# Substitutions in a nanobody directed at the Gemella UPF0122 protein HMPREF1983_00499

The starting design is a 117-residue nanobody (VHH) modelled against helices and an adjoining loop of the Gemella UPF0122 protein HMPREF1983_00499. All structures and binding effects are computed rather than measured, and may be mistaken.

Target sequence: MEIEKIIQITQLYDFYSELLSEKQKQYLNDYFFYDLSLTEISENYSISKQAVSNNIKRTVAELEQFEEKLNLIKLNNERLFLLNEIKKITDNRDILDYIYQLEKLEN

Starting binder sequence: QLQLVESGGGLVQAGGSLRLSCTASGSPLNMGWFRQGPGKEREFVAYITSSNDKTYYADSVKGRFTISRDNAKNTLYLQMNSLKSEDTAVYYCAAIERTSGRFRIVWGKGTRVTVSS

Predicted structure:
Amino acid sequence: MEIEKIIQITQLYDFYSELLSEKQKQYLNDYFFYDLSLTEISENYSISKQAVSNNIKRTVAELEQFEEKLNLIKLNNERLFLLNEIKKITDNRDILDYIYQLEKLEN
Amino acid sequence: QLQLVESGGGLVQAGGSLRLSCTASGSPLNMGWFRQGPGKEREFVAYITSSNDKTYYADSVKGRFTISRDNAKNTLYLQMNSLKSEDTAVYYCAAIERTSGRFRIVWGKGTRVTVSS
């Protein structure tokens, strides 16, 4: 089981799920977020357990490749760190308002 | 917005026991406990699924720690028995939140556990 990776997979999905097909999203959601077994998923969609397993593995690999190429998670973490550091050194309400607006752009 | 508040940390002698609690201010899906020891990276401890309460444990804590949840109280627990000095860490509650079709990890602020010899 890939439980140790659940944090990584959840972040990848949050940033990149709109690049996935609907089928990829359905299987990944059922497996990682709704806790269905590969057998339950295969029965729900009338396909082989191996086909479900292969789709999930390919989907996770695609998500990892998106981050390797695009670095959206890495850049978001760096941006939020710097915004937080700026918040520590200013009391200027106008600057803080811009920082809060910048933080909302990713959400 | 889901918020998680941990409690139950403290100082305990080796061989002793502690029970950690984590109360959620929303409707979390799967939840877990992670920990970060002095000079170490944050590591997985235990995890429980929301749909069927299936539990998972790191090898280092199997047989000594028990994760459970009380859905009526919206609270996650970690029962820690036979504590060792290497269990000394800040323990973090984590949960998966579903918002507008998105899934996100939410973290608590942590509760410190110190195991003395």
């Amino acid at each position: 089981m890939e439980i140790e990776k659940i944090i990584q997979i959840t972040q990848l999905y949050d940033f990149y799920s709109e690049l996935l097909s609907e089928k990829q999203k359905q299987y990944l959601n059922d497996y990682f977020f709704y806790d269905l077994s590969l057998t339950e998923i295969s029965e729900n969609y009338s396909i082989s357990k191996q086909a479900v397993s292969n789709n999930i593995k390919r989907t996770v690999a695609e998500l990892e490749q998106f981050e390797e190429k695009l670095n959206l998670i890495k850049l978001n973490n760096e941006r939020l760190f710097l915004l937080n550091e700026i918040k520590k050194i200013t009391d200027n309400r106008d600057i803080l308002d811009y920082i809060y607006q910048l933080e909302k752009l990713e959400n | 917005q889901l918020q998680l508040v941990e409690s139950g940390g403290g100082l305990v002698q080796a061989g002793g026991s502690l029970r950690l609690s984590c109360t959620a201010s929303g409707s979390p899906l799967n939840m877990g406990w992670f920990r970060q020891g002095p000079g170490k990276e944050r590591e997985f401890v235990a995890y429980i699924t929301s749909s069927n309460d299936k539990t998972y444990y790191a090898d280092s804590v199997k047989g000594r720690f028990t994760i459970s949840r009380d859905n009526a109280k919206n609270t996650l627990y970690l029962q820690m028995n036979s504590l060792k000095s290497e269990d000394t860490a800040v323990y973090y509650c984590a949960a998966i939140e579903r918002t507008s079709g998105r899934f996100r990890i939410v973290w608590g602020k942590g509760t410190r556990v110190t195991v003395s010899s």

Numbering is sequential along each chain and follows no antibody scheme. The binder's Phe34, Phe44, Tyr47 and Tyr56 cover a hydrophobic patch formed by target Ile3, Ile6 and Ile7. Asn30 in its first binding loop (CDR1) and Ser51 in CDR2 hydrogen-bond to target Asp35. In CDR3, Phe103 lies against target Tyr13, Asn29, Phe33 and Tyr34, while Arg102 and Arg104 form salt bridges with target Asp14. All substitutions are in the binder.

## p.Asn30His/p.Asn52Lys

This candidate's predicted engagement with the target intensifies greatly over that of the starting design. Asn30's hydrogen bond to target Asp35 gives way to a His30 ring that rests on target Ile6 and Phe33 and bonds to the Phe32 backbone. In CDR2, Asn52 only grazes target Asp35, and Lys52 finds no stable partner. The contacts point to histidine, which combines a flat surface with polar nitrogens, but neither substitution is tested alone. Both are carried forward in the running best.

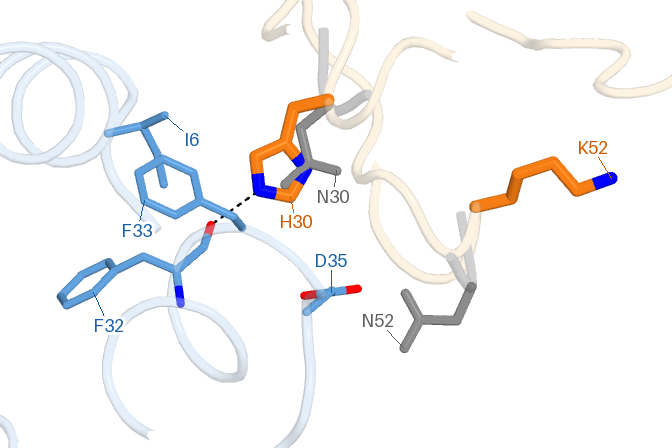
p.Asn30His/p.Asn52Lys, with old side chains in gray, new ones in orange, and target Ile6, Phe32, Phe33 and Asp35 in blue. Only one of the repeated predictions is pictured each time, with dashes for its possible hydrogen bonds; a bond that most other predictions lack is treated as absent in the text.

## p.His30Met/p.Ile105Thr

On this prediction, the pair would make binding much weaker. The candidate cannot be placed reliably, so any explanation is tentative. Methionine cannot reproduce His30's hydrogen bond to the target Phe32 backbone, and threonine offers less hydrophobic surface where Ile105, in CDR3, meets target Ile7.

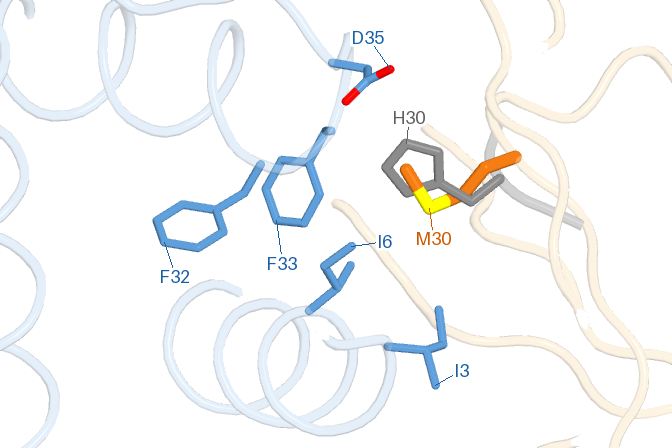
p.His30Met beside target Ile3, Ile6, Phe32, Phe33 and Asp35.

## p.Ser50Met/p.Gly101Tyr

With these substitutions, computed binding goes down sharply. Ser50 in CDR2 hydrogen-bonds to the target Phe33 backbone, whereas Met50 leans on target Tyr34. In CDR3, Tyr101 only brushes target Tyr13 and Ser17, as glycine does. The lost bond or the loss of glycine's flexibility may outweigh the added packing, which includes binder Phe34 on target Ile7 and binder Tyr47 on target Ile6.

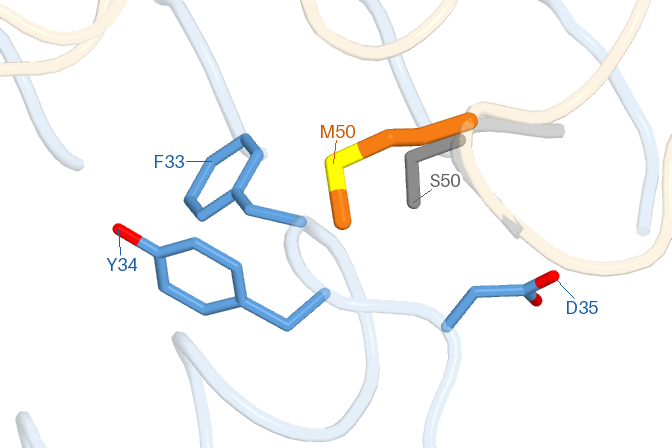
p.Ser50Met beside target Phe33, Tyr34 and Asp35.

## p.His30Tyr/p.Arg102Glu

In the model, this pair seems to hurt binding severely, and no dependable arrangement emerges. Tyrosine may fit poorly where His30 meets target Ile6, Phe32 and Phe33. Arg102 only skims target Asp14 and Asn107 in the running best, but glutamate would bring a negative charge near that aspartate.

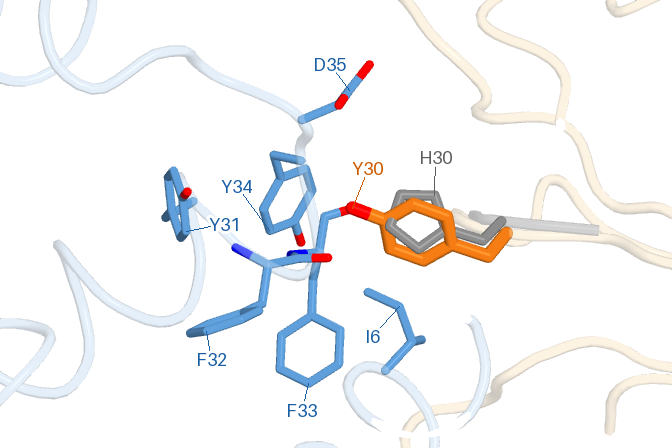
p.His30Tyr laid onto the earlier design's pose, with target Ile6 and Tyr31 through Asp35.

## p.Tyr56Phe/p.Arg102Glu

The predicted advantage lies with the running best by a wide margin. Tyr56, just beyond CDR2, rests on target Met1 and hydrogen-bonds to its backbone. Phenylalanine lacks the hydroxyl for such a bond, and Glu102 may again be repelled by target Asp14. The candidate's position is too uncertain to confirm either effect.

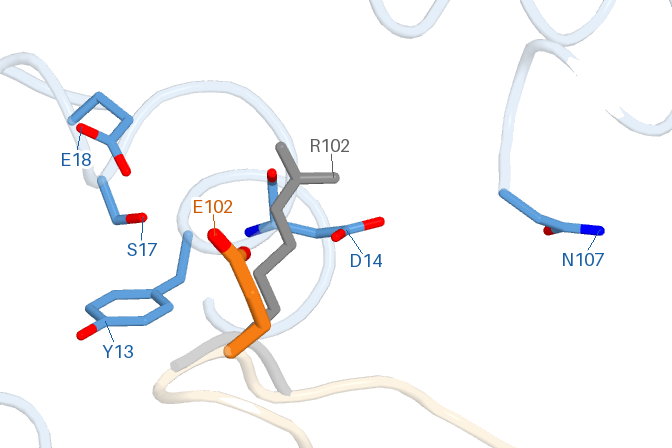
p.Arg102Glu with target Tyr13, Asp14, Ser17, Glu18 and Asn107.

## p.Arg102Glu/p.Arg104Asp

This candidate's engagement with the target is expected to fade markedly. In the running best, Arg104 forms a salt bridge with target Asp14 and bonds to the backbone of target Asn107. No reliable complex is obtained, but turning both CDR3 arginines into acids plausibly replaces attraction with repulsion.

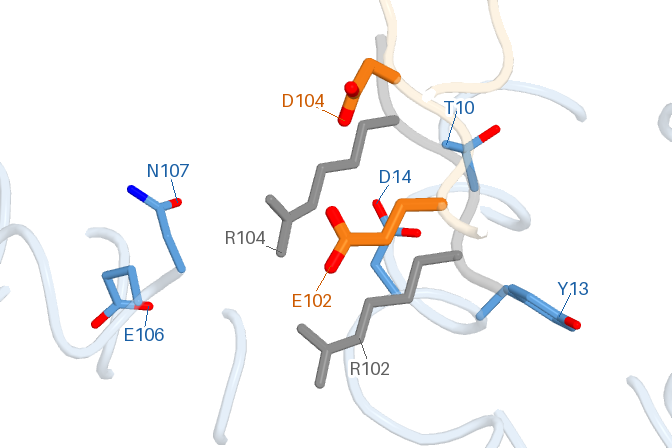
p.Arg102Glu/p.Arg104Asp with target Thr10, Tyr13, Asp14, Glu106 and Asn107.

## p.Ser50Asp/p.Tyr56Glu

As modelled, these substitutions would make binding weaker. Asp50 loses serine's bond to the target Phe33 backbone, consistent with a carboxylate's inability to donate a hydrogen bond. Glu56 gives up tyrosine's hold on target Met1 and only grazes the start of that chain. A new salt bridge from binder Lys54 to target Asp35 apparently does not compensate.

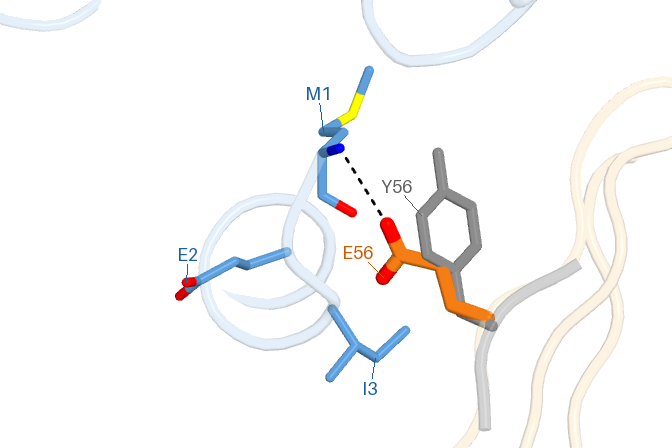
p.Tyr56Glu beside target Met1, Glu2 and Ile3.

## p.Tyr56Phe/p.Arg102Trp

Here predicted binding drops steeply. Phe56 loses the hydrogen bond to the target Met1 backbone and scarcely reaches that residue. Trp102 lies against target Asp14 more fully than arginine does, but carries no complementary charge. The missing hydroxyl, the missing charge or both may be responsible.

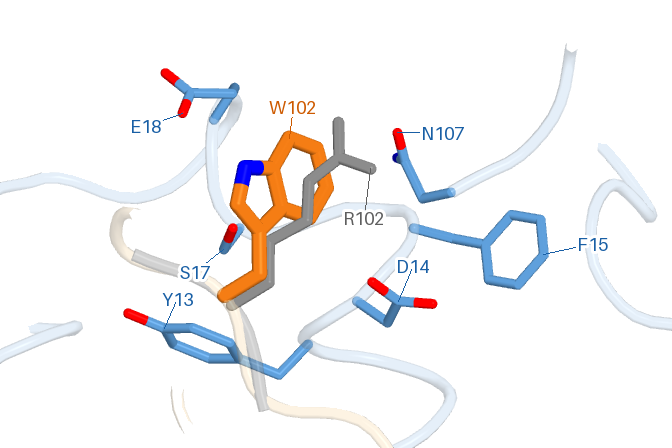
p.Arg102Trp with target Tyr13, Asp14, Phe15, Ser17, Glu18 and Asn107.

## p.His30Asn/p.Ile105Leu

This pair appears to harm modelled binding greatly, and its placement is unresolved. Restoring Asn30 removes the ring that covers target Ile6 and Phe33. Leu105 remains hydrophobic but branches differently from isoleucine, which could alter the fit against target Ile7.

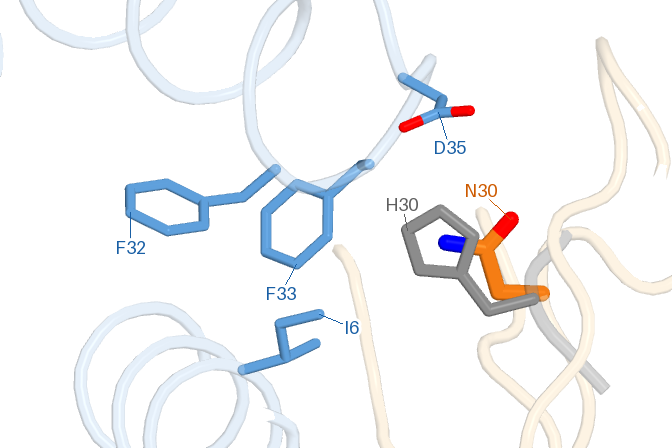
p.His30Asn beside target Ile6, Phe32, Phe33 and Asp35.

## p.His30Phe/p.Ser51Thr

The computed binding comparison favors the running best. Phe30 contacts target Ile6, Phe32 and Phe33 but lacks histidine's backbone hydrogen bond. Thr51 keeps serine's bond to target Asp35 and adds bonding to that residue and the target Tyr34 backbone, while binder Tyr56 releases target Met1. The losses at binder positions 30 and 56 may outweigh these gains.

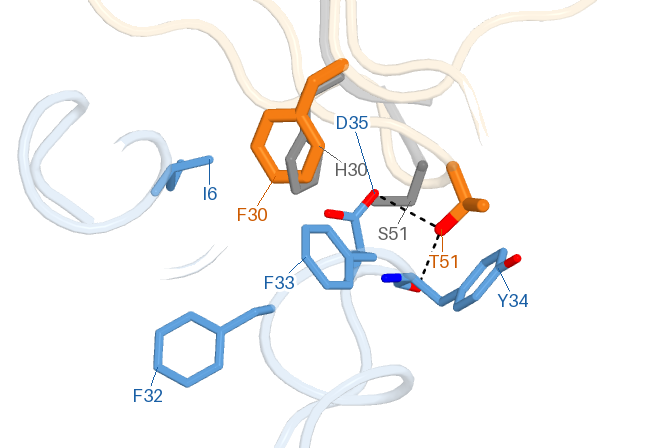
p.His30Phe/p.Ser51Thr with target Ile6 and Phe32 through Asp35.

## p.His30Trp/p.Phe103Val

Predicted engagement with the target fades substantially. Trp30 retains contact with target Ile6 and the bond to the Phe32 backbone, but trades target Phe33 for Asp35. Val103 still touches target Tyr13 and Phe33 but no longer reaches Asn29 or Tyr34. Binder Ser50 and Tyr56 also lose their hydrogen bonds. Too much bulk at position 30 and too little at 103 could each contribute.

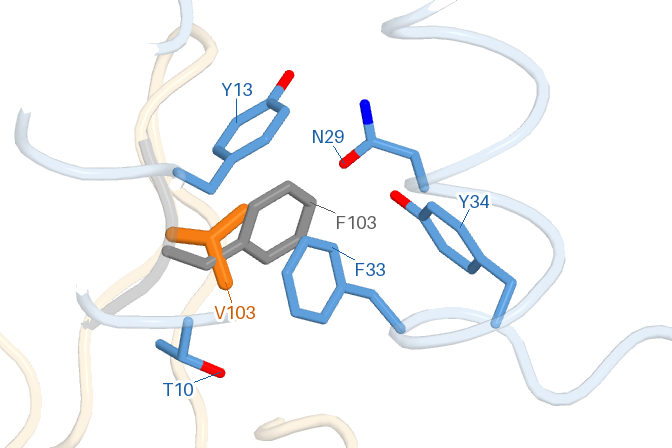
p.Phe103Val among target Thr10, Tyr13, Asn29, Phe33 and Tyr34.

## p.His30Tyr/p.Ile105Tyr

By this calculation, the paired tyrosines would make binding far weaker. They enlarge side chains that already meet the target, His30 at target Ile6 and Phe33, and Ile105 at target Ile7. Crowding is plausible, although there is no trustworthy complex to show it.

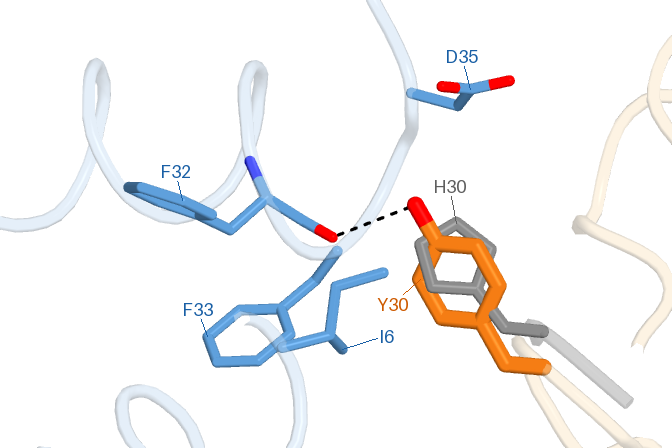
p.His30Tyr beside target Ile6, Phe32, Phe33 and Asp35.

## p.Leu29Ile/p.His30Ile

With these CDR1 substitutions, modelled binding goes down. Ile29 keeps leucine's contact with target Tyr34 and adds target Phe33. Ile30 also touches that phenylalanine, but loses target Ile6 and the bond to the Phe32 backbone. Hydrogen bonds from binder Thr49, Ser50 and Tyr56 disappear too, suggesting that changes in CDR1 affect how CDR2 sits.

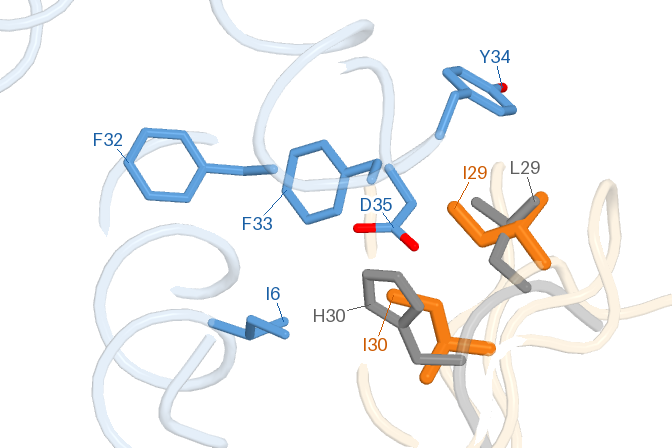
p.Leu29Ile/p.His30Ile with target Ile6 and Phe32 through Asp35.

## p.His30Val/p.Arg102Ala

These smaller side chains seem to impair predicted binding severely. Valine has neither the ring nor the polar atoms that His30 presents to target Ile6, Phe32 and Phe33, and Ala102 removes a positive charge near target Asp14. The model settles on no clear position, so contacts cannot establish the cause.

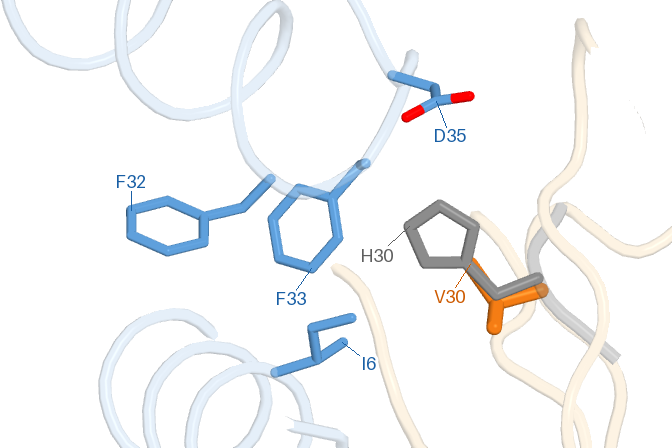
p.His30Val beside target Ile6, Phe32, Phe33 and Asp35.

## p.Ser51Val/p.Ser100Gly

Against the running best, the predicted binding advantage goes to the candidate. Val51 gives up serine's hydrogen bond to target Asp35 and nestles against both that residue and target Tyr34. Binder Lys52 now bonds to the target Asp35 backbone and forms a salt bridge with target Glu40. Binder Phe34 regains target Ile7, while binder Tyr56 keeps its bond to target Met1 but loses the packing there.

Neither serine nor glycine at CDR3 position 100 contacts the target steadily. Better seating of CDR2 may explain the gain, although glycine could act through loop shape. Both substitutions are carried forward in the new running best.

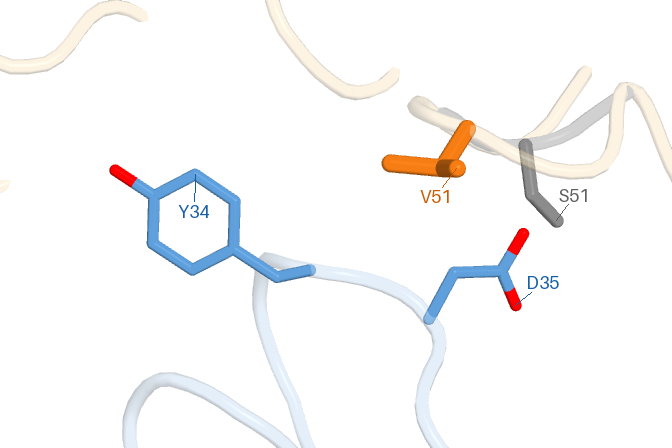
p.Ser51Val beside target Tyr34 and Asp35.

## p.Lys52Asn/p.Asp53Arg

This candidate's engagement is expected to fade relative to the new running best. Asn52 still contacts target Asp35 and bonds to its backbone, but lacks lysine's salt bridge to target Glu40 and the hydrogen bond made by its own main chain. Asp53 only skims target Asp35, and Arg53 finds no lasting partner. Moving the positive charge along the loop apparently does not replace Lys52's interactions.

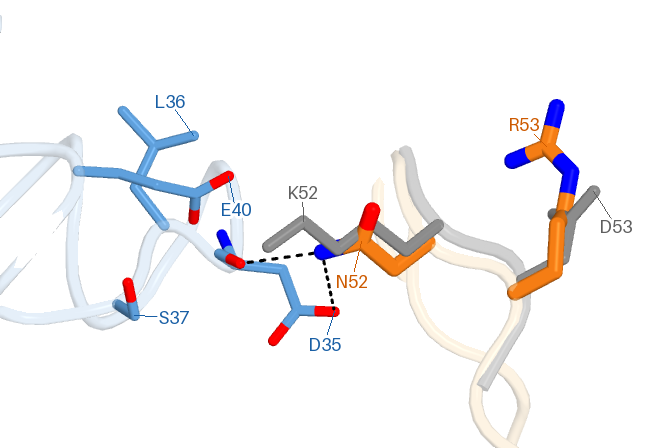
p.Lys52Asn/p.Asp53Arg with target Asp35, Leu36, Ser37 and Glu40.

## p.Tyr47Phe/p.Lys52Tyr

On this prediction, binding would be much weaker. Phe47, at the edge of CDR2, keeps target Ile3 and adds Ile6, but loses tyrosine's bond to the target Met1 backbone. Binder Tyr56 loses its bond there as well. Tyr52 stays against target Asp35 and replaces the salt bridge to target Glu40 with a hydrogen bond and packing. The polar losses at either site could account for the result.

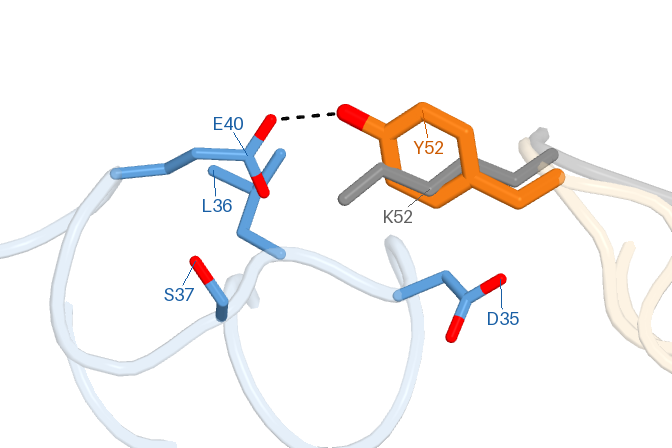
p.Lys52Tyr with target Asp35, Leu36, Ser37 and Glu40.

## p.Asn30His/p.Ser51Val/p.Asn52Lys/p.Ser100Gly

The best design overall carries these four substitutions. It is predicted to bind far better than the starting design, and its interface is modelled with confidence.

Final binder sequence: QLQLVESGGGLVQAGGSLRLSCTASGSPLHMGWFRQGPGKEREFVAYITSVKDKTYYADSVKGRFTISRDNAKNTLYLQMNSLKSEDTAVYYCAAIERTGGRFRIVWGKGTRVTVSS

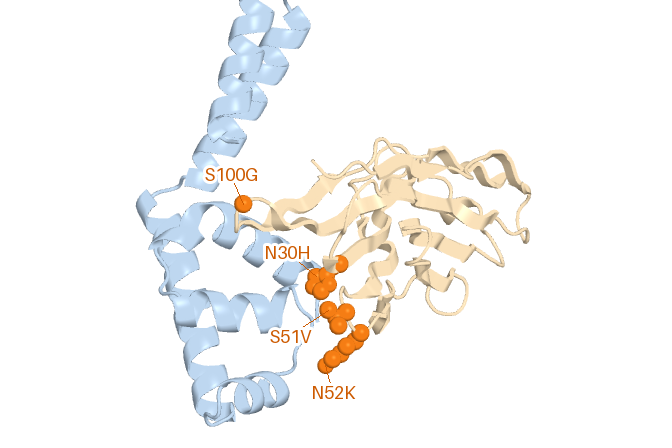
The whole final complex, with the target in pale blue, the binder in pale orange and side chains that differ from the start as orange spheres.

The predictions favor a binder that covers the target's hydrophobic residues while hydrogen-bonding to the nearby backbone. Because substitutions come in pairs, preferences at single positions remain inferences. Binder position 30 is best served by histidine, a compact polar ring that meets target Ile6, Phe33 and the Phe32 backbone. In and around CDR2, the favored side chains are a small hydrogen-bond donor at 50, a small hydrophobic group at 51, lysine at 52 facing target Glu40, and tyrosines at 47 and 56 reaching the target Met1 backbone.

In CDR3, the predictions favor an aromatic Phe103, Ile105 against target Ile7 and Thr10, and positive charge near target Asp14, where binder Arg104 makes the salt bridge. Binder Phe34, Phe44, Thr49, Ile96 and Arg98 also support the interface, but their alternatives are untested. The predictions disfavor combinations that replace His30, put acids at binder positions 50, 56, 102 or 104, shrink Phe103, or give up hydrogen bonds to the target backbone for extra hydrophobic contact.